# Side-chain replacements in a minibinder against a YCII-related protein

The target is a YCII-related domain-containing protein from the fungal order Boletales, and the sequence used may be one domain of it.

Target sequence: MRLMTYPVGRRHFTASAQRQQTYIVWAPDNTDEGALARRMAVRQKHFVAANKLIKQGILKVAGGLLTPDTQDAAPGNRRFVGSALLYEAENLDAVRKFVEQDLYWTENVWDKDKIVILPIIMATTLQERAGIT

Starting minibinder, 69 residues: MMTNEEIIEELEELREKVYEAMNAHDDLLKAVPKESKKIANKFLRSFMEVEDRFEQIVNFIDDLIDELQ

The two are predicted to dock like this:
Amino acid sequence: MRLMTYPVGRRHFTASAQRQQTYIVWAPDNTDEGALARRMAVRQKHFVAANKLIKQGILKVAGGLLTPDTQDAAPGNRRFVGSALLYEAENLDAVRKFVEQDLYWTENVWDKDKIVILPIIMATTLQERAGIT
Amino acid sequence: MMTNEEIIEELEELREKVYEAMNAHDDLLKAVPKESKKIANKFLRSFMEVEDRFEQIVNFIDDLIDELQ
């Protein structure tokens, strides 16, 4: 049985990964009549793509933002107002590229003029606050 | 008797089939005629319920894989 630690992958991968920083994205949805339908028409594809990024360590948090009055509603009665995401990336430009490749960007679900991308210094680890040990 | 590694491989295959169904479900929503806006809104609510259930199935599969590792 071999542990496959490829020398080339080790050299390039570890150098790149050690310079990662954390960024928060707040992405409000468009508010036109068709925006919710556009979101739902690509939601499953977006979920699949987000999970792949999570497994790669690029995306740490992804979630839909709801109106407070629908937070406990059945799925069909939820009212989405945007997305919140937490990325680990080399720099702000890398995060912008991920955001601009997202189906919610390309399908005009997100209001491109209102997206906020900022570096964040984590006061706590996600593991401690999630109760993960 | 299957090993944990063999079970994980089967669960990963199942997850890919669920992803395929999820993609097909999105494509079906896009095919709903726009002319029937009232019907389209009713389908949208039903689609949101189905989407949530697919996502729960994926999460369950991922939880099982994590437990077996």
């Amino acid at each position: 049985m071999r542990l496959m630690t490829y020398p080339v992958g080790r050299r390039h991968f570890t150098a790149s990964a050690q310079r990662q920083q954390t960024y928060i994205v707040w992405a409000p949805d468009n508010t036109d009549e068709g925006a919710l339908a556009r979101r739902m028409a690509v939601r499953q594809k977006h979920f699949v793509a987000a999970n792949k990024l999570i497994k790669q360590g690029i995306l740490k948090v992804a979630g839909g933002l709801l109106t407070p009055d629908t937070q406990d509603a059945a799925p069909g009665n939820r009212r989405f107002v945007g997305s919140a995401l937490l990325y680990e990336a080399e720099n702000l430009d890398a995060v912008r590229k991920f955001v601009e490749q997202d189906l919610y960007w390309t399908e005009n679900v997100w209001d491109k003029d209102k997206i906020v991308i900022l570096p964040i210094i984590m006061a706590t680890t996600l593991q401690e606050r999630a109760g993960i040990t | 008797m299957m090993t944990n590694e063999e079970i994980i491989e089967e669960l990963e295959e199942l997850r890919e089939k669920v992803y395929e169904a999820m993609n097909a479900h999105d494509d079906l929503l896009k095919a709903v005629p726009k002319e029937s806006k009232k019907i389209a809104n009713k389908f949208l609510r039903s689609f949101m319920e189905v989407e949530d259930r697919f996502e729960q199935i994926v999460n369950f599969i991922d939880d099982l894989i994590d437990e077996l590792q």

The site centres on a helical stretch of the target from Leu36 to Lys55. Hydrophobic residues, including Met40, Phe47 and Val48, lie on either side of the polar run Arg43, Gln44 and Lys45. A neighbouring segment from Ala74 to Phe80 and the helical residue Glu107 complete the surface.

All structures are computed, and each effect reported rests on a structure prediction model's score for the interface, not on measurement. Each mutant is made from the running best and compared with it. At first this is the starting design, which the model cannot place on the target with confidence.

## The middle of binder helix 2

E49N is inferior by the score and is dropped. It exchanges a carboxylate for a shorter, neutral amide. Neither design has a reliable pose, so contacts cannot explain the difference.

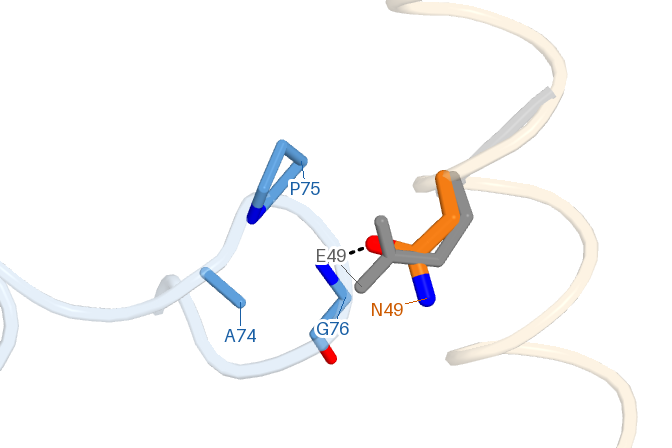
E49N, with the old side chain in gray, the new one in orange, and target Ala74, Pro75 and Gly76 in blue. Only one of the repeated predictions is pictured each time, with dashes for its possible hydrogen bonds; only those that persist from model to model count as bonds in the text.

E51D is predicted to strengthen binding greatly and becomes the running best. The binder now takes a defined position, with its Asp51 lying against target Arg43 and Gln44 and hydrogen bonding to Gln44. Since the charge is unchanged, the gain probably comes from geometry: a side chain one methylene shorter may fit better against the target helix.

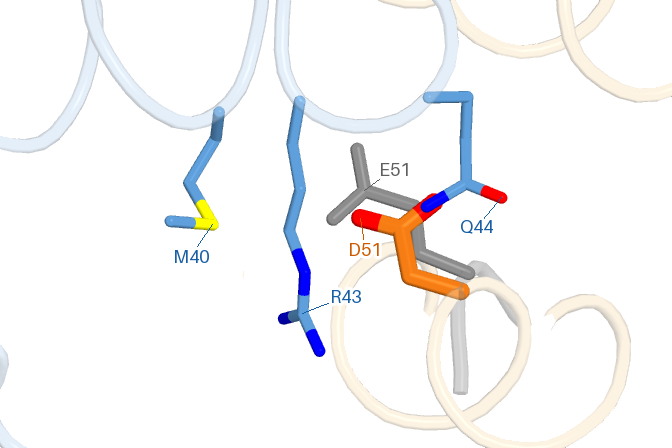
E51D beside target Met40, Arg43 and Gln44.

## The end of binder helix 1

P33L is superior by the score and is carried forward. Binder Pro33 has no consistent partner, whereas Leu33 rests on target Ala37. Elsewhere, binder Leu29 meets target Ala41, binder Asp26 hydrogen bonds to the backbone of target Arg43, and binder Arg45 to target Asn77, while binder Arg15 stops packing against target Lys55. Leucine may help both by covering a small hydrophobic patch and by suiting a helix better than proline does here.

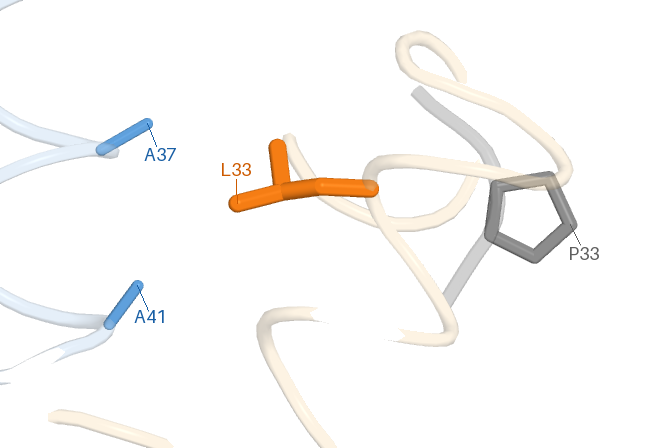
P33L with target Ala37 and Ala41.

L33F leaves the score essentially unchanged, so Leu33 stays. The ring touches target Ala37 as leucine does, but binder Leu29 loses its contact with target Ala41. Extra bulk appears to offer nothing against so small a partner.

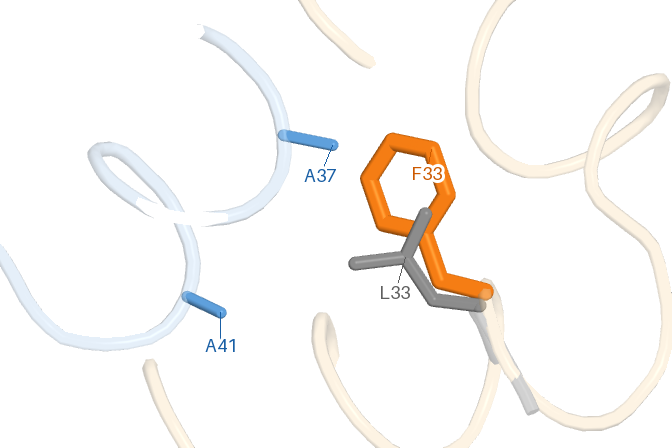
L33F with target Ala37 and Ala41.

## Both helices across the centre of the site

D26Q+R45V is predicted to weaken binding sharply and is discarded. In the running best, binder Asp26 in helix 1 sits among target Ala41, Val42, Gln44 and Lys45 and hydrogen bonds to the backbone of Arg43, Gln44 and Lys45. Binder Arg45 in helix 2 touches target Gly76 and bonds to Asn77. The mutant cannot be placed reliably. Glutamine may be too long for the backbone bonds, and valine is a poor helix former, but the two effects cannot be separated.

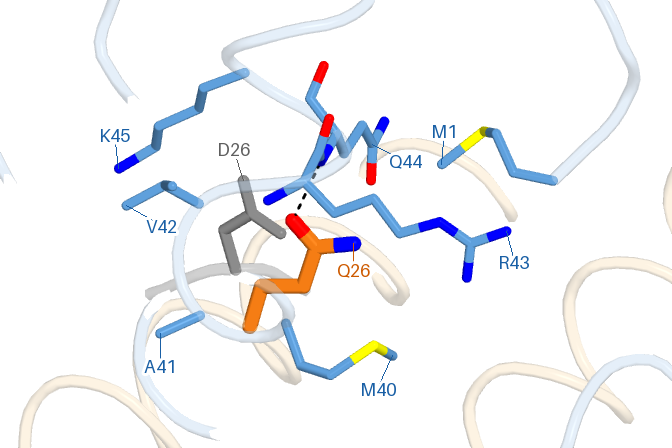
D26Q with the target stretch from Met40 to Lys45.

R45L+D62L is far inferior by the score and is not kept. Both replacements put leucine in place of a charged helix 2 residue, and no dependable pose remains. Leucine can reproduce neither the hydrogen bond from binder Arg45 to target Asn77 nor the salt bridge from binder Asp62 to target Lys55. Losing the salt bridge is a plausible cause, though it is not tested alone.

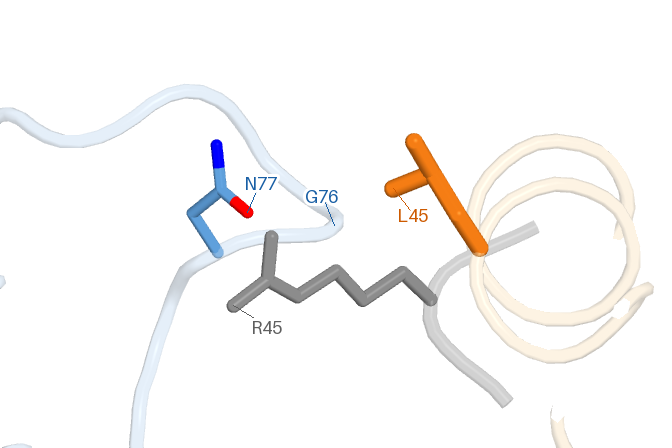
R45L near target Gly76 and Asn77.

M22F+L44F is predicted to weaken binding greatly, and the running best stands. Binder Met22 in helix 1 lies against target Gln44, Phe47 and Val48, while binder Leu44 in helix 2 covers target Leu36 and Met40. With phenylalanine at both positions, the model no longer settles on a complex. Rigid rings may crowd places that aliphatic chains already fill, although this pair does not show how much each contributes.

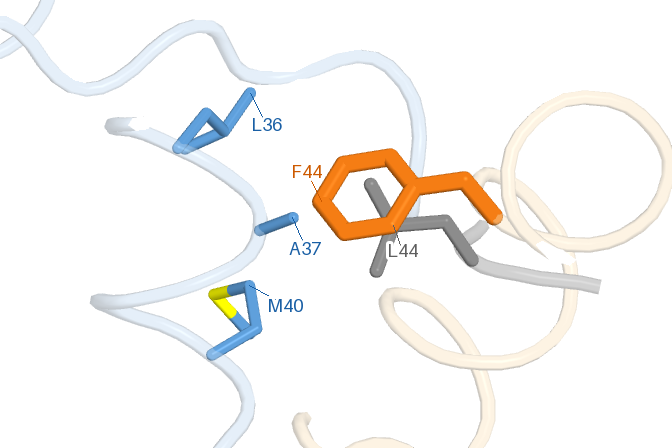
L44F facing target Leu36, Ala37 and Met40.

N23S+R45P is superior by the score, and both replacements join the running best. Binder Asn23 leans on target Lys45, which the shorter Ser23 only grazes. Binder Pro45 keeps the contact with target Gly76 but gives up the hydrogen bond to Asn77, so that bond is evidently dispensable. Binder Met48 gains a contact with target Arg78, and binder Asp26 loses its bond to the backbone of target Arg43. Proline usually disturbs helices, yet here it may adjust helix 2 against the target. Neither replacement can be credited separately.

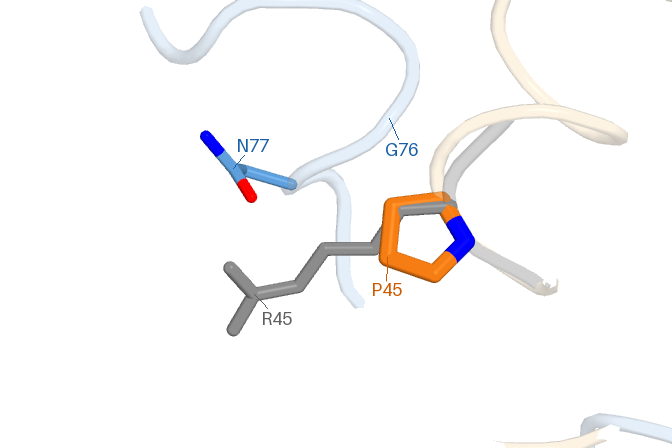
R45P near target Gly76 and Asn77.

## Contacts along the target helix

L44F on its own is inferior by the score, so leucine is retained. Binder Phe44 still reaches target Leu36 and Met40 and adds Ala37. Binder Ser23 gains contact with target Lys45, and binder Asp52 pairs with target Arg43. However, binder Leu29 leaves target Ala41, and the salt bridge from binder Lys30 to target Glu107 breaks. The larger ring seems to shift the binder at the expense of these helix 1 contacts.

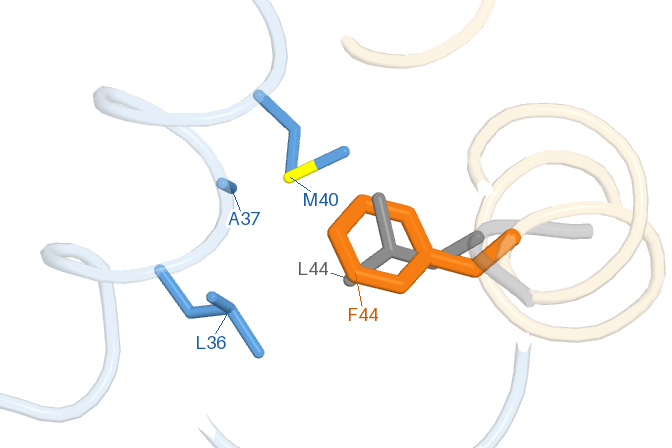
L44F with target Leu36, Ala37 and Met40.

E55M is predicted to weaken binding and is set aside. Binder Glu55 in helix 2 forms a salt bridge with target Arg43, hydrogen bonds to Gln44 and lies against Phe47. Methionine touches Arg43 and Phe47 but makes neither polar interaction. Binder Asp51 trades its packing on target Arg43 for a backbone hydrogen bond to Gln44, and binder Ser23 meets target Lys45. These adjustments apparently do not make up for the missing carboxylate.

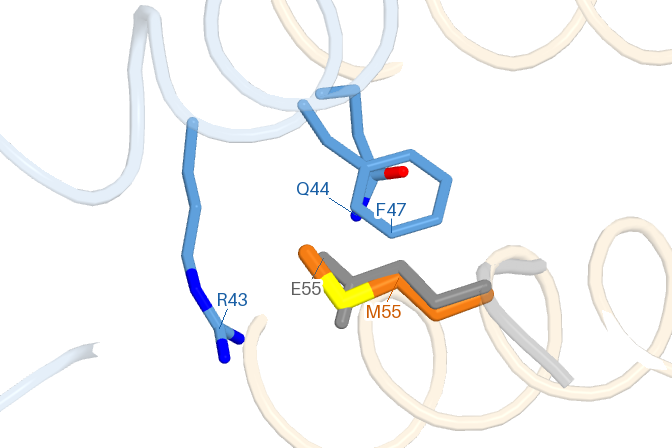
E55M beside target Arg43, Gln44 and Phe47.

D26F is far inferior by the score, and aspartate stays. Binder Phe26 contacts target Met40, Ala41 and Gln44, but its ring cannot replace the hydrogen bonds to the backbone of Gln44 and Lys45. Further along helix 1, binder Tyr19 loses target Val48, and binder Met22 loses both Phe47 and Val48. This suggests that the ring removes a polar anchor and also levers the helix away from a hydrophobic patch.

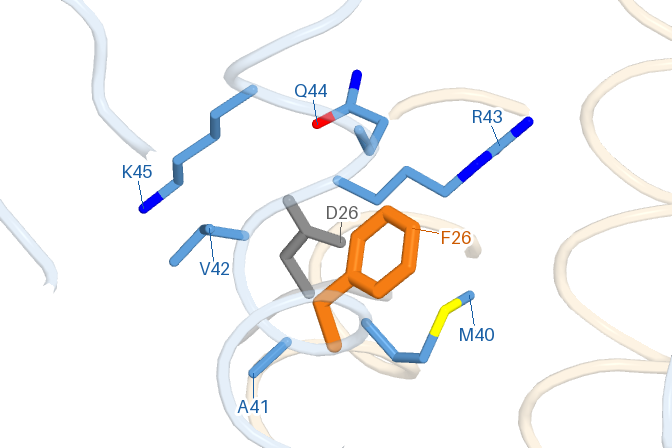
D26F with the target stretch from Met40 to Lys45.

## The face toward target Pro75 and Gly76

K30L+M48W is predicted to weaken binding severely and is rejected. In the running best, binder Lys30 touches target Ala41 and pairs with Glu107, while binder Met48 fits among target Met40, Gly76, Arg78 and Phe80. The mutant has no trustworthy pose. Leucine cannot form the salt bridge, and tryptophan may be too large for the space that flexible methionine occupies. Either or both could be responsible.

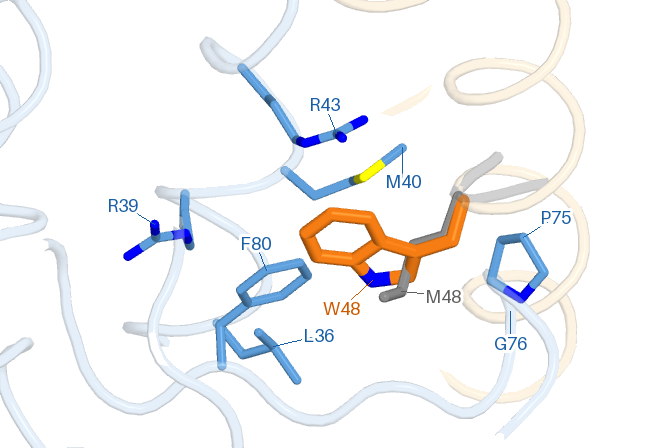
M48W among target residues including Met40, Arg43, Pro75, Gly76 and Phe80.

H25N+E49D is much inferior by the score and is not carried forward. Binder His25 only brushes target Gln44, and Asn25 has no lasting contact. Binder Asp49 keeps the hydrogen bond to the backbone of target Gly76 but lacks glutamate's packing against Pro75 and Gly76.

Helix 1 also rearranges. Binder Ser23 and Asp26 gain hydrogen bonds to target Lys45 and the Arg43 backbone, respectively, binder Leu33 reaches target Arg38, and binder Arg15 moves clear of the like-charged target Lys55. Against this, binder Tyr19 and Met22 lose target Val48 and Phe47, respectively. The lost packing probably outweighs the gains, though neither replacement is isolated.

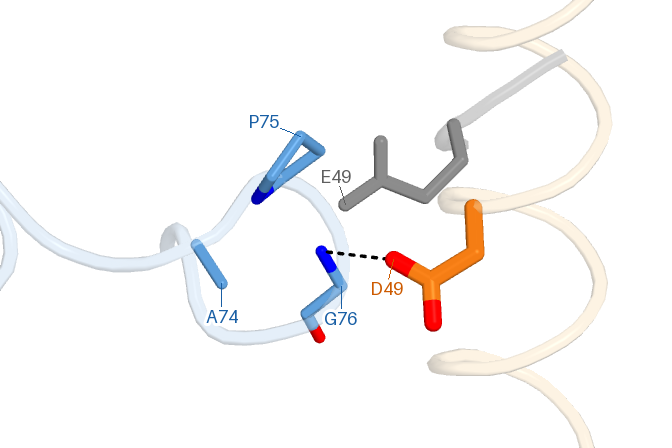
E49D next to target Ala74, Pro75 and Gly76.

## The two ends of the helical site

L33I scores about level with the running best, which keeps leucine. Both isomers contact target Ala37. With the phenylalanine result, this suggests that binder position 33 accepts hydrophobic side chains of several shapes.

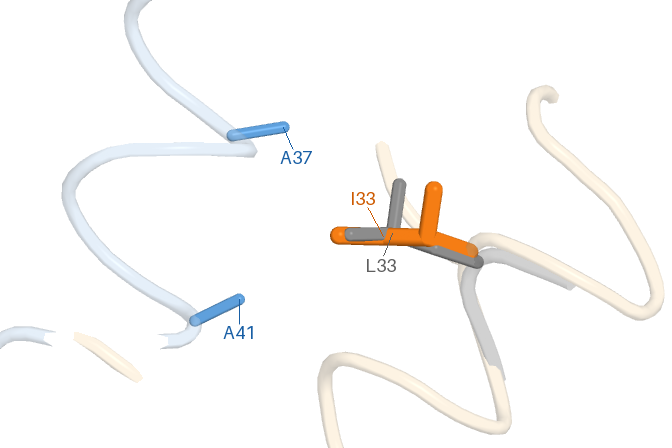
L33I with target Ala37 and Ala41.

L44S+F54Y is predicted to weaken binding greatly and is dropped. The binder's placement becomes uncertain. Serine is small and polar, a poor substitute for binder Leu44 over target Leu36 and Met40. Binder Phe54 scarcely reaches target Gln44, so the lost leucine is the likelier cause, but an effect of tyrosine on the binder's own fold cannot be excluded.

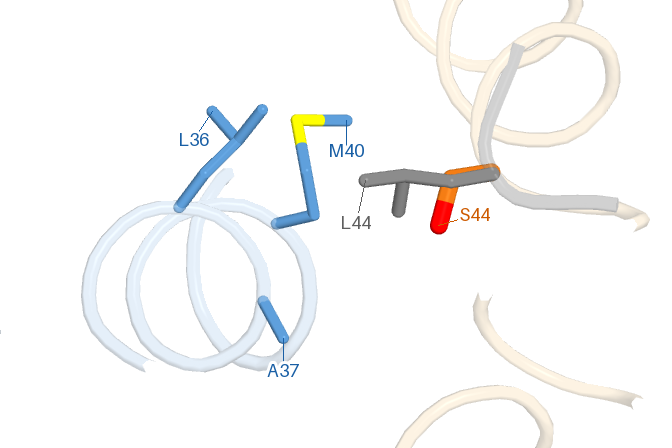
L44S facing target Leu36, Ala37 and Met40.

V58F makes no appreciable difference to predicted binding, and valine remains. Binder Val58 in helix 2 touches target Phe47, while Phe58 also extends to Val48 and Asn51. There appears to be room for a ring, but the wider contact brings no benefit.

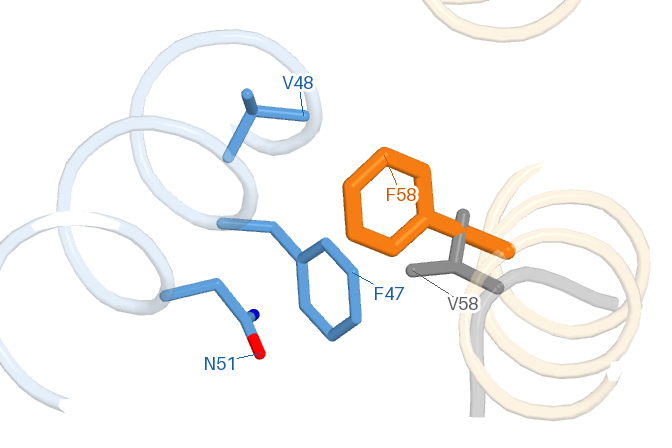
V58F beside target Phe47, Val48 and Asn51.

## The whole interface

The best design overall is N23S+P33L+R45P+E51D. It is far superior to the start by the score, and its interface is predicted with confidence.

Final sequence: MMTNEEIIEELEELREKVYEAMSAHDDLLKAVLKESKKIANKFLPSFMEVDDRFEQIVNFIDDLIDELQ

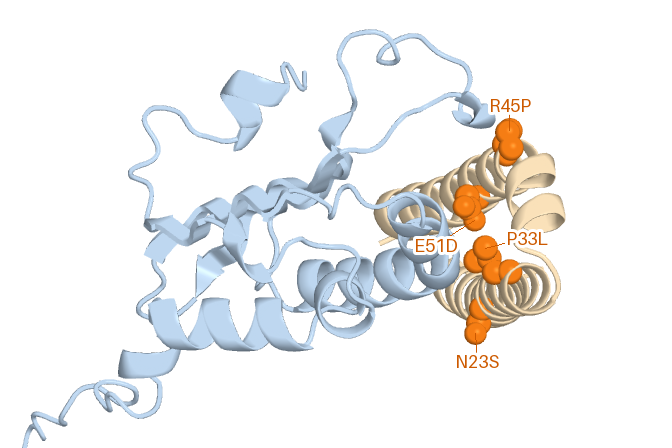
The final complex, with the target in pale blue, the binder in pale orange, and side chains that differ from the start as orange spheres.

The predictions favor a binder that meets this largely basic site with acidic side chains of suitable length. Aspartate suits binder position 26, where it bonds to the target backbone, and position 51, beside target Arg43 and Gln44. Glutamate suits position 55, which engages the same pair, and position 49, which spans target Pro75 and Gly76. Binder Asp27, Asp52, Asp62 and Lys30 add salt bridges to target Lys45, Arg78, Lys55 and Glu107, respectively, although none is tested alone.

Around this polar centre, the favored design places mostly medium-sized hydrophobic residues. Binder Leu29, Leu33, Leu44 and Met48 cover the region around target Ala37 and Met40, while binder Tyr19, Met22 and Val58 cover target Phe47 and Val48. Binder positions 33 and 58 tolerate a ring without gain, and proline is accepted at 45 alongside Ser23.

The predictions argue against phenylalanine at binder positions 26 and 44, proline at 33, glutamate at 51, a shorter side chain at 49 and loss of the carboxylate at 55. On the weaker evidence of paired replacements, they also disfavor aromatic residues at 22 and 48, a small polar residue at 44, and removal of the charges at 30 and 62.